The antibody covered a patch of helix and neighboring loops on its target, a protein of the 2OG-Fe(II) oxygenase superfamily. This surface mixed aliphatic and aromatic side chains with arginines and exposed backbone.

Target sequence: MGKPALHAMDDPLARVNVMEYRRGEALNWHFDRSEFTTTILLQAPEAGGLFEYRRDLRSPEDPNHEGVARLLRGEDPELRRIRLEPGALNIFRGRDTAHRVTPVEGDRPRLVAVFSYFDRPGVRMTPDEQRGFYGRAA

Starting Fv: VH: EVQLVESGGGLVQPGGSLRLSCAASGYGYNILQINWVRQAPGKGLEWVGWIDANLDFITYAADFKRRFTFSLDTSKSTAYLQMNSLRAEDTAVYYCAKVEQNMTTNSYSMDVWGQGTLVTVSS VL: DIQLTQSPSSLSASVGDRVTITCSASQDIKKHLNWYQQKPGKAPKVLIYFADKLQSGVPSRFSGSGSGTDFTLTISSLQPEDFATYYCQQSYDFPWTFGQGTKVEIK

Predicted starting complex, target first:
Amino acid sequence: MGKPALHAMDDPLARVNVMEYRRGEALNWHFDRSEFTTTILLQAPEAGGLFEYRRDLRSPEDPNHEGVARLLRGEDPELRRIRLEPGALNIFRGRDTAHRVTPVEGDRPRLVAVFSYFDRPGVRMTPDEQRGFYGRAA
Amino acid sequence: EVQLVESGGGLVQPGGSLRLSCAASGYGYNILQINWVRQAPGKGLEWVGWIDANLDFITYAADFKRRFTFSLDTSKSTAYLQMNSLRAEDTAVYYCAKVEQNMTTNSYSMDVWGQGTLVTVSS
Amino acid sequence: DIQLTQSPSSLSASVGDRVTITCSASQDIKKHLNWYQQKPGKAPKVLIYFADKLQSGVPSRFSGSGSGTDFTLTISSLQPEDFATYYCQQSYDFPWTFGQGTKVEIK
Repeated sequence: MGKPALHAMDDPLARVNVMEYRRGEALNWHFDRSEFTTTILLQAPEAGGLFEYRRDLRSPEDPNHEGVARLLRGEDPELRRIRLEPGALNIFRGRDTAHRVTPVEGDRPRLVAVFSYFDRPGVRMTPDEQRGFYGRAA
Repeated sequence: EVQLVESGGGLVQPGGSLRLSCAASGYGYNILQINWVRQAPGKGLEWVGWIDANLDFITYAADFKRRFTFSLDTSKSTAYLQMNSLRAEDTAVYYCAKVEQNMTTNSYSMDVWGQGTLVTVSS
Repeated sequence: DIQLTQSPSSLSASVGDRVTITCSASQDIKKHLNWYQQKPGKAPKVLIYFADKLQSGVPSRFSGSGSGTDFTLTISSLQPEDFATYYCQQSYDFPWTFGQGTKVEIK
């Protein structure tokens, strides 16, 4: 399964990344490093590219490895799936919400702007943190 | 294409320590989800554990959780297995393997393996 | 932990034979079972995932079946390169576990 491309924007207070998903590309189950994440879908694919998520799967006090195992095998009863429309604003607690994007189908890429906000000014990911999360640094 | 190469194996005395490396090669690939599996000479495969940088998730088979530690250096596309308090029964070839997910079935397998590195713990 | 028991532990077969290997799980694992092939001195190679799905690049003479607790790997016409040890492995629950292996030898 191919990995999406990351295109960073230069804004130190509100980190903005444009992610492009081409045919067959997806994003596996993950948690974000930022507490809150906002997305705006810029372009919908022809099919696939669905946002799947499970709210509050973990917390700072409880990593919930048993819950993660259930999610991984598709047995979490609170999993939700959304087909976002262009212009849709989606706000969620990315650090505690497990989420993924299903494979894009067809030739039209999925484009999404991702805004990552931290709970205090001046926080940003280092290049090493970006590579660990996105697969490359911005 | 993704390739994994283990290194760091060798001869060590009981009670010693050794750090194994698992380097991803294949231009642009970063290691995010790795299993460690070992095989004692003439024996079967034994799962050691899983490290997943995306899920902040590390789990070990019970026999290893006190003596073995996984880590990941994503800037070098390298996973590490730190082994401490080694015993003769830890003598094995150690493999790292990439986790592959099929999202249609919500299933997981180990689709790319390294060649393995031999650890010998002589008493 | 989920135990996987393979049968037989070893077998002798000729090129062209149909070979069947079974794997029994100590509890219901649905279809979360994989099959691996390992040749001497080499790393394992995944053949089948999710009980019955053929890994890309694996010859169609390999097939898997089963669900729940009982699983089968079948080689419809054994080839010289198929003499190896075969392992089942469950990915249903942690810790992941392997069967003890089945060695397929030349008769």

Numbering runs sequentially along each chain, and residues without a VH or VL label belong to the target. At the outset, CDR-H2 lay across the loop from Trp29 to Phe31 and reached His65, Val68 and Leu72 of the helix, while CDR-H3 and the VL loops gathered around Ala69, Leu72 and Arg73. Each variant was compared with its parent, the best design up to that point. All structures and changes in binding described here were predicted, and none was measured.

## VH Ala53 to Gly

Replacing VH Ala53 with Gly left predicted binding about the same. Neither residue made a steady target contact from this CDR-H2 position, so the methyl group appeared dispensable.

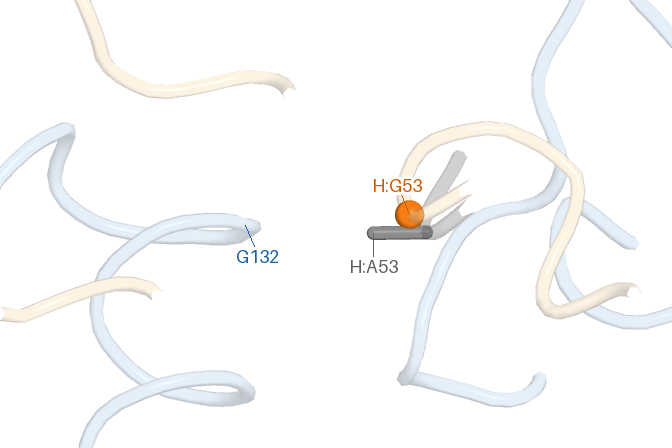
VH Ala53 to Gly near Gly132, with the old side chain in gray, the new residue in orange and the target in blue. Each close-up shows one of several predicted models, with close polar atoms joined by dashes; the description keeps to bonds found in a majority of the models.

## VH Asn54 to Thr

VH Asn54 to Thr was computed to be neutral. Both residues packed against His30 from CDR-H2 and shared a main-chain hydrogen bond with Phe31. Threonine also bonded to the Trp29 backbone and touched Phe133, but VH Leu55 lost contact with His30 and VH Met103 with Asn28, which may have canceled any benefit.

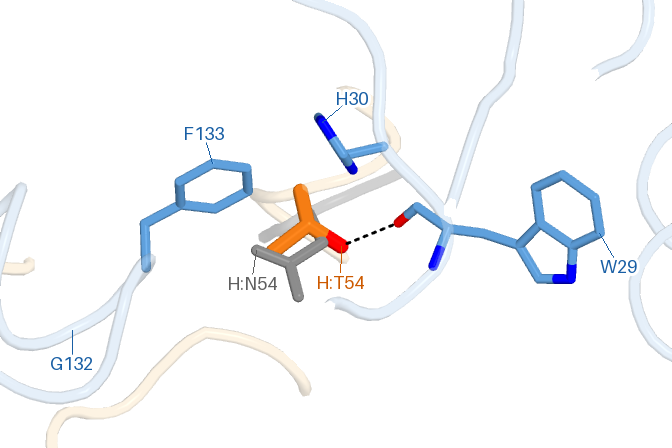
VH Asn54 to Thr, with Trp29, His30, Gly132 and Phe133.

## VH Leu55 to Asp

VH Leu55 to Asp brought a large predicted loss. The CDR-H2 leucine had rested against Trp29, His30 and Phe31, whereas the variant could not be placed reliably on the target. The likely cost was stripping water from a carboxylate at an aromatic surface better suited to a hydrocarbon.

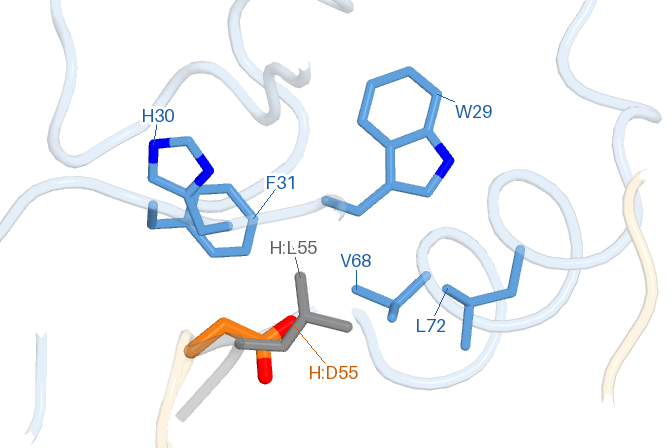
VH Leu55 to Asp, superimposed on the parent's pose, with Trp29, His30, Phe31, Val68 and Leu72.

## VH Tyr108 to His

Predicted affinity hardly moved with VH Tyr108 to His. This CDR-H3 tyrosine lay against Leu72 and hydrogen-bonded to its backbone. Histidine kept only the packing, suggesting that the ring mattered more than the hydroxyl.

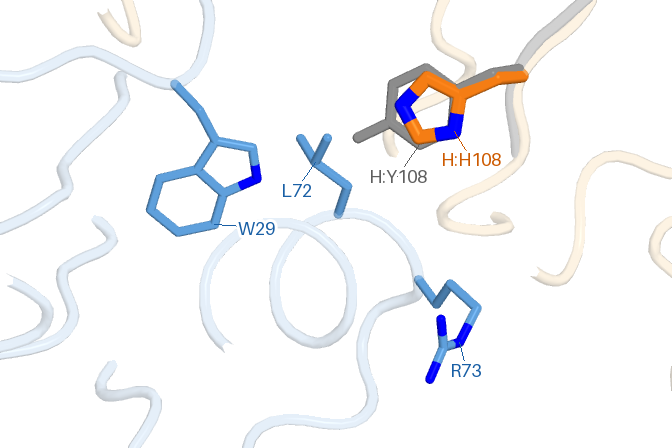
VH Tyr108 to His beside Trp29, Leu72 and Arg73.

## VH Gly28 to Arg

VH Gly28 to Arg made no appreciable difference to predicted binding. Glycine had no persistent contact, while arginine reached from CDR-H1 to form a salt bridge with Glu25. Desolvating and ordering a long side chain may have used up what the ion pair offered.

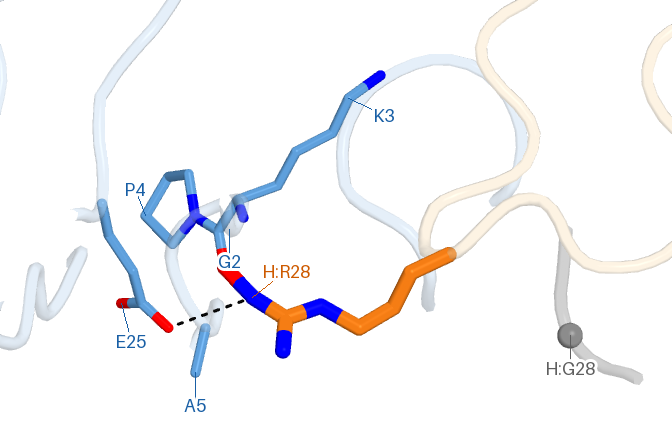
VH Gly28 to Arg, with the parent overlaid on the new pose, near Lys3, Pro4 and Glu25.

## VH Tyr108 to Asp

VH Tyr108 to Asp was predicted to weaken binding. No dependable pose emerged to show what replaced the tyrosine's contacts with Leu72. Since histidine had been tolerated, a reasonable reading was that a flat ring could cover this leucine and a short, charged side chain could not.

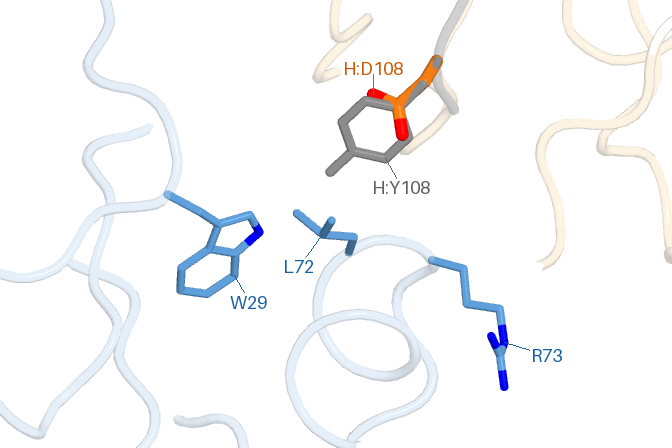
VH Tyr108 to Asp, placed in the parent's pose, with Trp29, Leu72 and Arg73.

## VL His32 to Arg

With VL His32 to Arg, predicted affinity stayed level. The CDR-L1 arginine preserved the histidine's packing against Arg73 and added a hydrogen bond to that residue's backbone. Meanwhile, the salt bridge from VL Lys30 to Glu75 disappeared, possibly making an even trade.

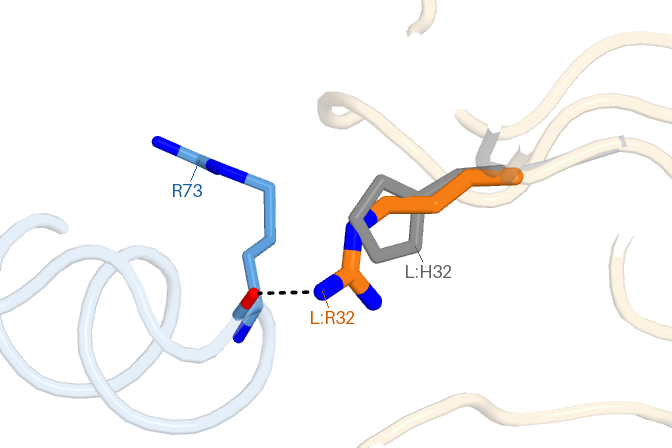
VL His32 to Arg next to Arg73.

## VH Leu32 to Glu

VH Leu32 to Glu gave neither a predicted gain nor a loss, and the starting design remained the parent. Leucine had only grazed Gly132, whereas glutamate paired with Lys3. As at VH position 28, a new salt bridge from CDR-H1 seemed to be worth little.

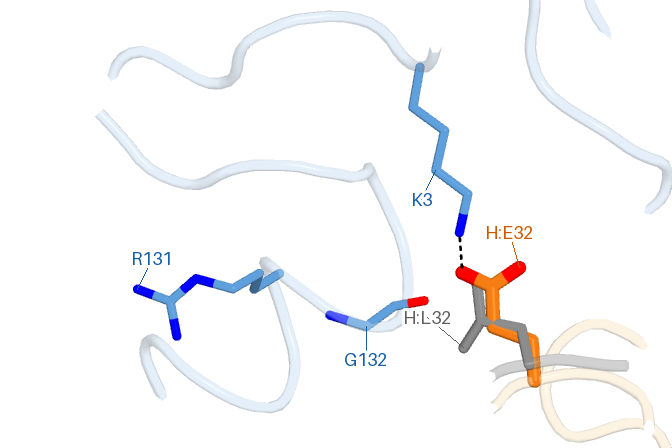
VH Leu32 to Glu, with Lys3, Arg131 and Gly132.

## VL Tyr92 to Leu

Predicted affinity rose sharply with VL Tyr92 to Leu, and this variant became the parent. The CDR-L3 tyrosine had packed against Arg73 and hydrogen-bonded to it through its own backbone, but leucine scarcely reached it.

Elsewhere, VH Tyr29 gained packing with Phe133, VH Leu55 met Val68, and the VH Asp56 backbone bonded to His65. VH Asn106 gave up its packing against Arg73 and its hydrogen bond to Arg100, and VL Lys30 lost its bridge to Glu75. The smaller side chain may have let CDR-H2 settle more snugly against the helix, although this mixed exchange did not readily explain so large an effect.

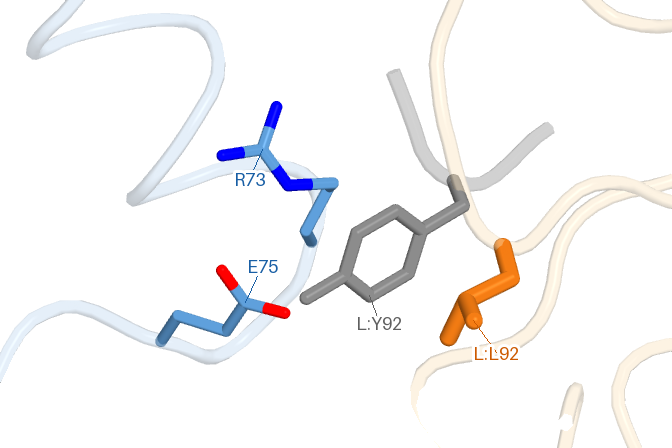
VL Tyr92 to Leu beside Arg73 and Glu75.

## VH Phe57 to Tyr

On the new parent, VH Phe57 to Tyr left predicted binding essentially unchanged. Either ring lay along the helix, against His65, Val68, Ala69 and Leu72, and the hydroxyl gained no target partner. The recently acquired contacts of VH Tyr29 with Phe133 and VH Asp56 with His65 vanished, suggesting that neither was essential.

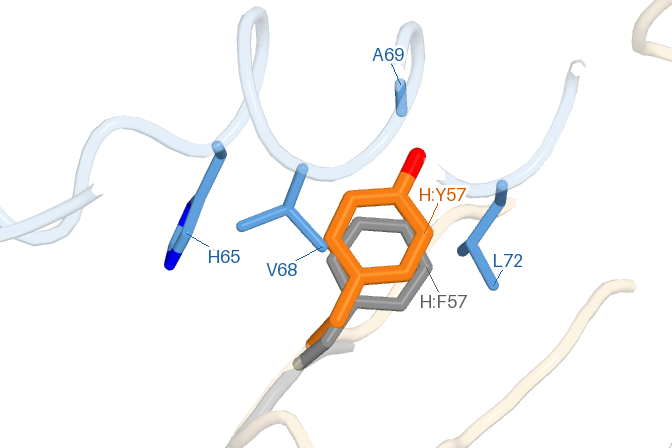
VH Phe57 to Tyr, with His65, Val68, Ala69 and Leu72.

## VH Tyr29 to Leu

The computed effect of VH Tyr29 to Leu was negligible. Tyrosine had packed against Leu27, Phe133 and Tyr134, while leucine instead made a main-chain hydrogen bond with Gly132. CDR-H1 apparently had alternative arrangements of similar value.

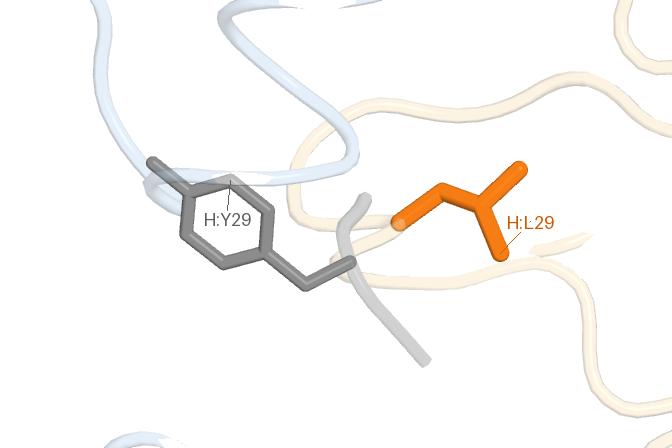
VH Tyr29 to Leu, with the parent overlaid on the new pose and no target residue near enough to draw.

## VH Asp52 to Tyr

VH Asp52 to Tyr was predicted to improve binding and was carried forward alongside VL Leu92. Aspartate had made no steady contact from this CDR-H2 position. Tyrosine packed against both Trp29 and Leu72 and hydrogen-bonded to the Trp29 backbone.

The ring probably filled nonpolar space between loop and helix while offering a polar tip to the main chain, and removing a charge there may also have helped. The contacts of VH Tyr29 with Phe133 and VH Asp56 with His65 were again lost.

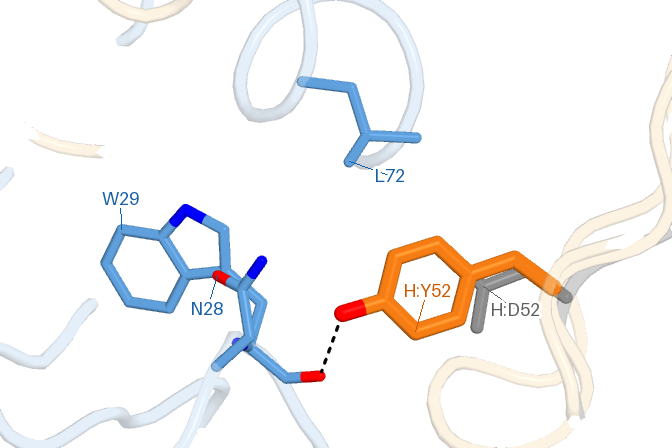
VH Asp52 to Tyr, with Asn28, Trp29 and Leu72.

## VH Tyr29 to Phe

VH Tyr29 to Phe was predicted to bind about as well as its parent, in which the tyrosine now only brushed Lys3. Phenylalanine settled against Leu6 and Met19, and VH Ile31 met Leu27, while VL Asp93 lost its packing with Arg73. Rearranging the contacts of CDR-H1 once more seemed to count for little.

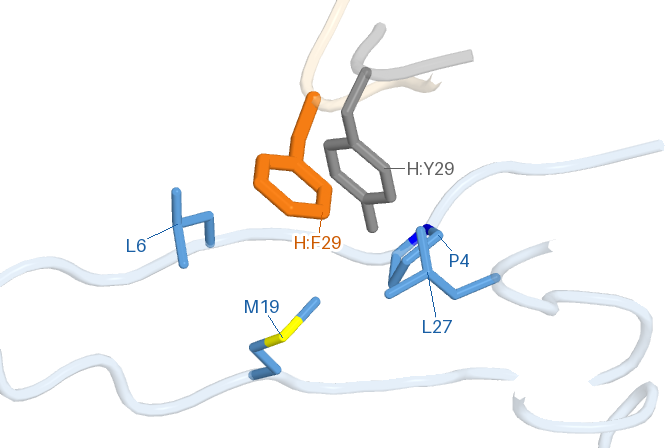
VH Tyr29 to Phe, with the parent overlaid on the new pose, among Pro4, Leu6, Met19 and Leu27.

## VH Asp56 to Val

Predicted affinity fell steeply with VH Asp56 to Val. The CDR-H2 aspartate had formed a salt bridge with Arg58, whereas valine made only glancing contact with Arg58 and His65. New packing of VH Tyr29 against Phe133 and Tyr134 did not compensate. This ion pair appeared important, perhaps because it secured the loop right beside its hydrophobic contacts.

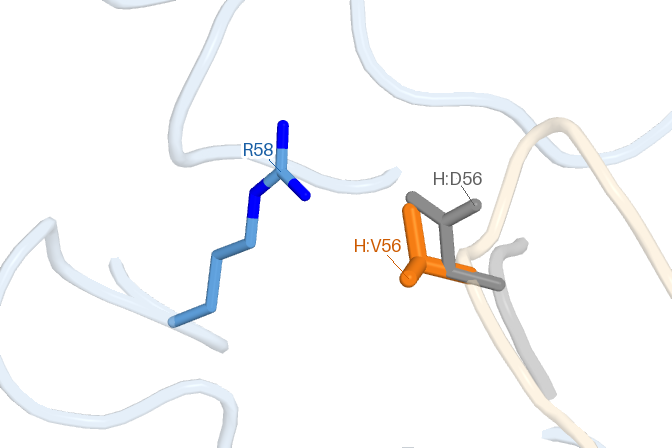
VH Asp56 to Val next to Arg58.

## VH Ala53 to Gly, revisited

VH Ala53 to Gly, now adjacent to VH Tyr52, was again computed to be neutral. Neither alanine nor glycine engaged the target steadily. Farther away, VH Tyr29 picked up Tyr134 and VL Asp93 stopped packing against Arg73, with no evident net effect.

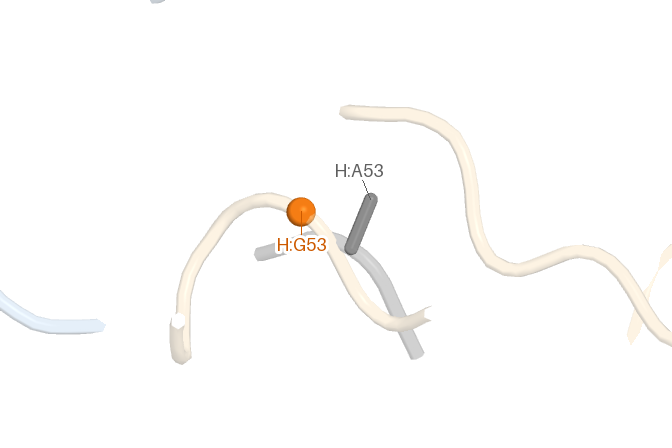
VH Ala53 to Gly, with no target residue close enough to show.

## VH Asn106 to Arg

VH Asn106 to Arg was computed to be unfavorable. In the parent, this CDR-H3 asparagine hydrogen-bonded to the backbone of Leu72 and Arg73. Arginine instead formed a salt bridge with Glu52, but brought its charge close to Arg81 and Arg100, and VH Gln101 lost its hydrogen bond to Asn28. Repulsion and the forfeited bonds plausibly outweighed the new ion pair.

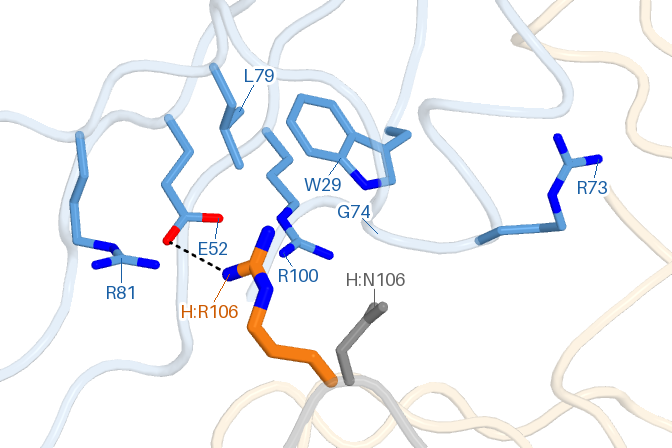
VH Asn106 to Arg, with surrounding residues including Glu52, Arg73, Arg81 and Arg100.

## The resulting design

The best design combined VL Tyr92 to Leu with VH Asp52 to Tyr and showed a large predicted gain over the start.

Final Fv: VH: EVQLVESGGGLVQPGGSLRLSCAASGYGYNILQINWVRQAPGKGLEWVGWIYANLDFITYAADFKRRFTFSLDTSKSTAYLQMNSLRAEDTAVYYCAKVEQNMTTNSYSMDVWGQGTLVTVSS VL: DIQLTQSPSSLSASVGDRVTITCSASQDIKKHLNWYQQKPGKAPKVLIYFADKLQSGVPSRFSGSGSGTDFTLTISSLQPEDFATYYCQQSLDFPWTFGQGTKVEIK

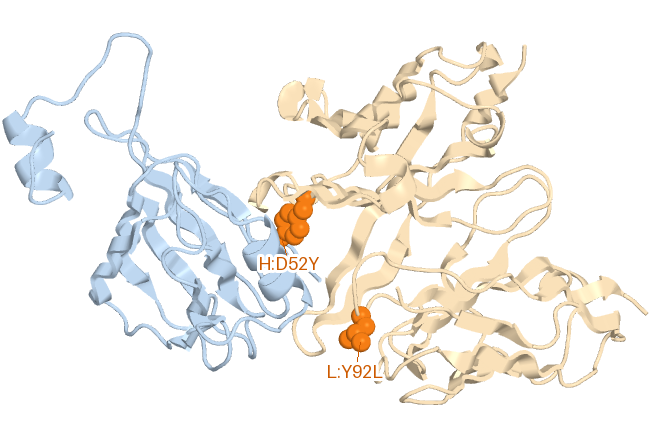
The final complex, with the target in pale blue, the binder in pale orange, and the VH Tyr52 and VL Leu92 side chains as orange spheres.

## What this target wants

The predictions favored an interface carried by CDR-H2, with nonpolar side chains covering Trp29 to Phe31 and the helix around Leu72. That meant tyrosine at VH 52 to span loop and helix, leucine at VH 55, and phenylalanine or tyrosine at VH 57, with an acidic VH 56 facing Arg58. VH Trp50 and VL Phe94 also lay on the helix but were never varied. Beyond CDR-H2, the predictions favored a ring at VH 108, a neutral hydrogen-bonding asparagine over arginine at VH 106, and leucine over tyrosine at VL 92.

They argued against aspartate at VH 55 or VH 108, against depriving Arg58 of its acidic partner, and against positive charge near Arg81 and Arg100. Extra contacts from CDR-H1, whether ionic or hydrophobic, offered no predicted advantage.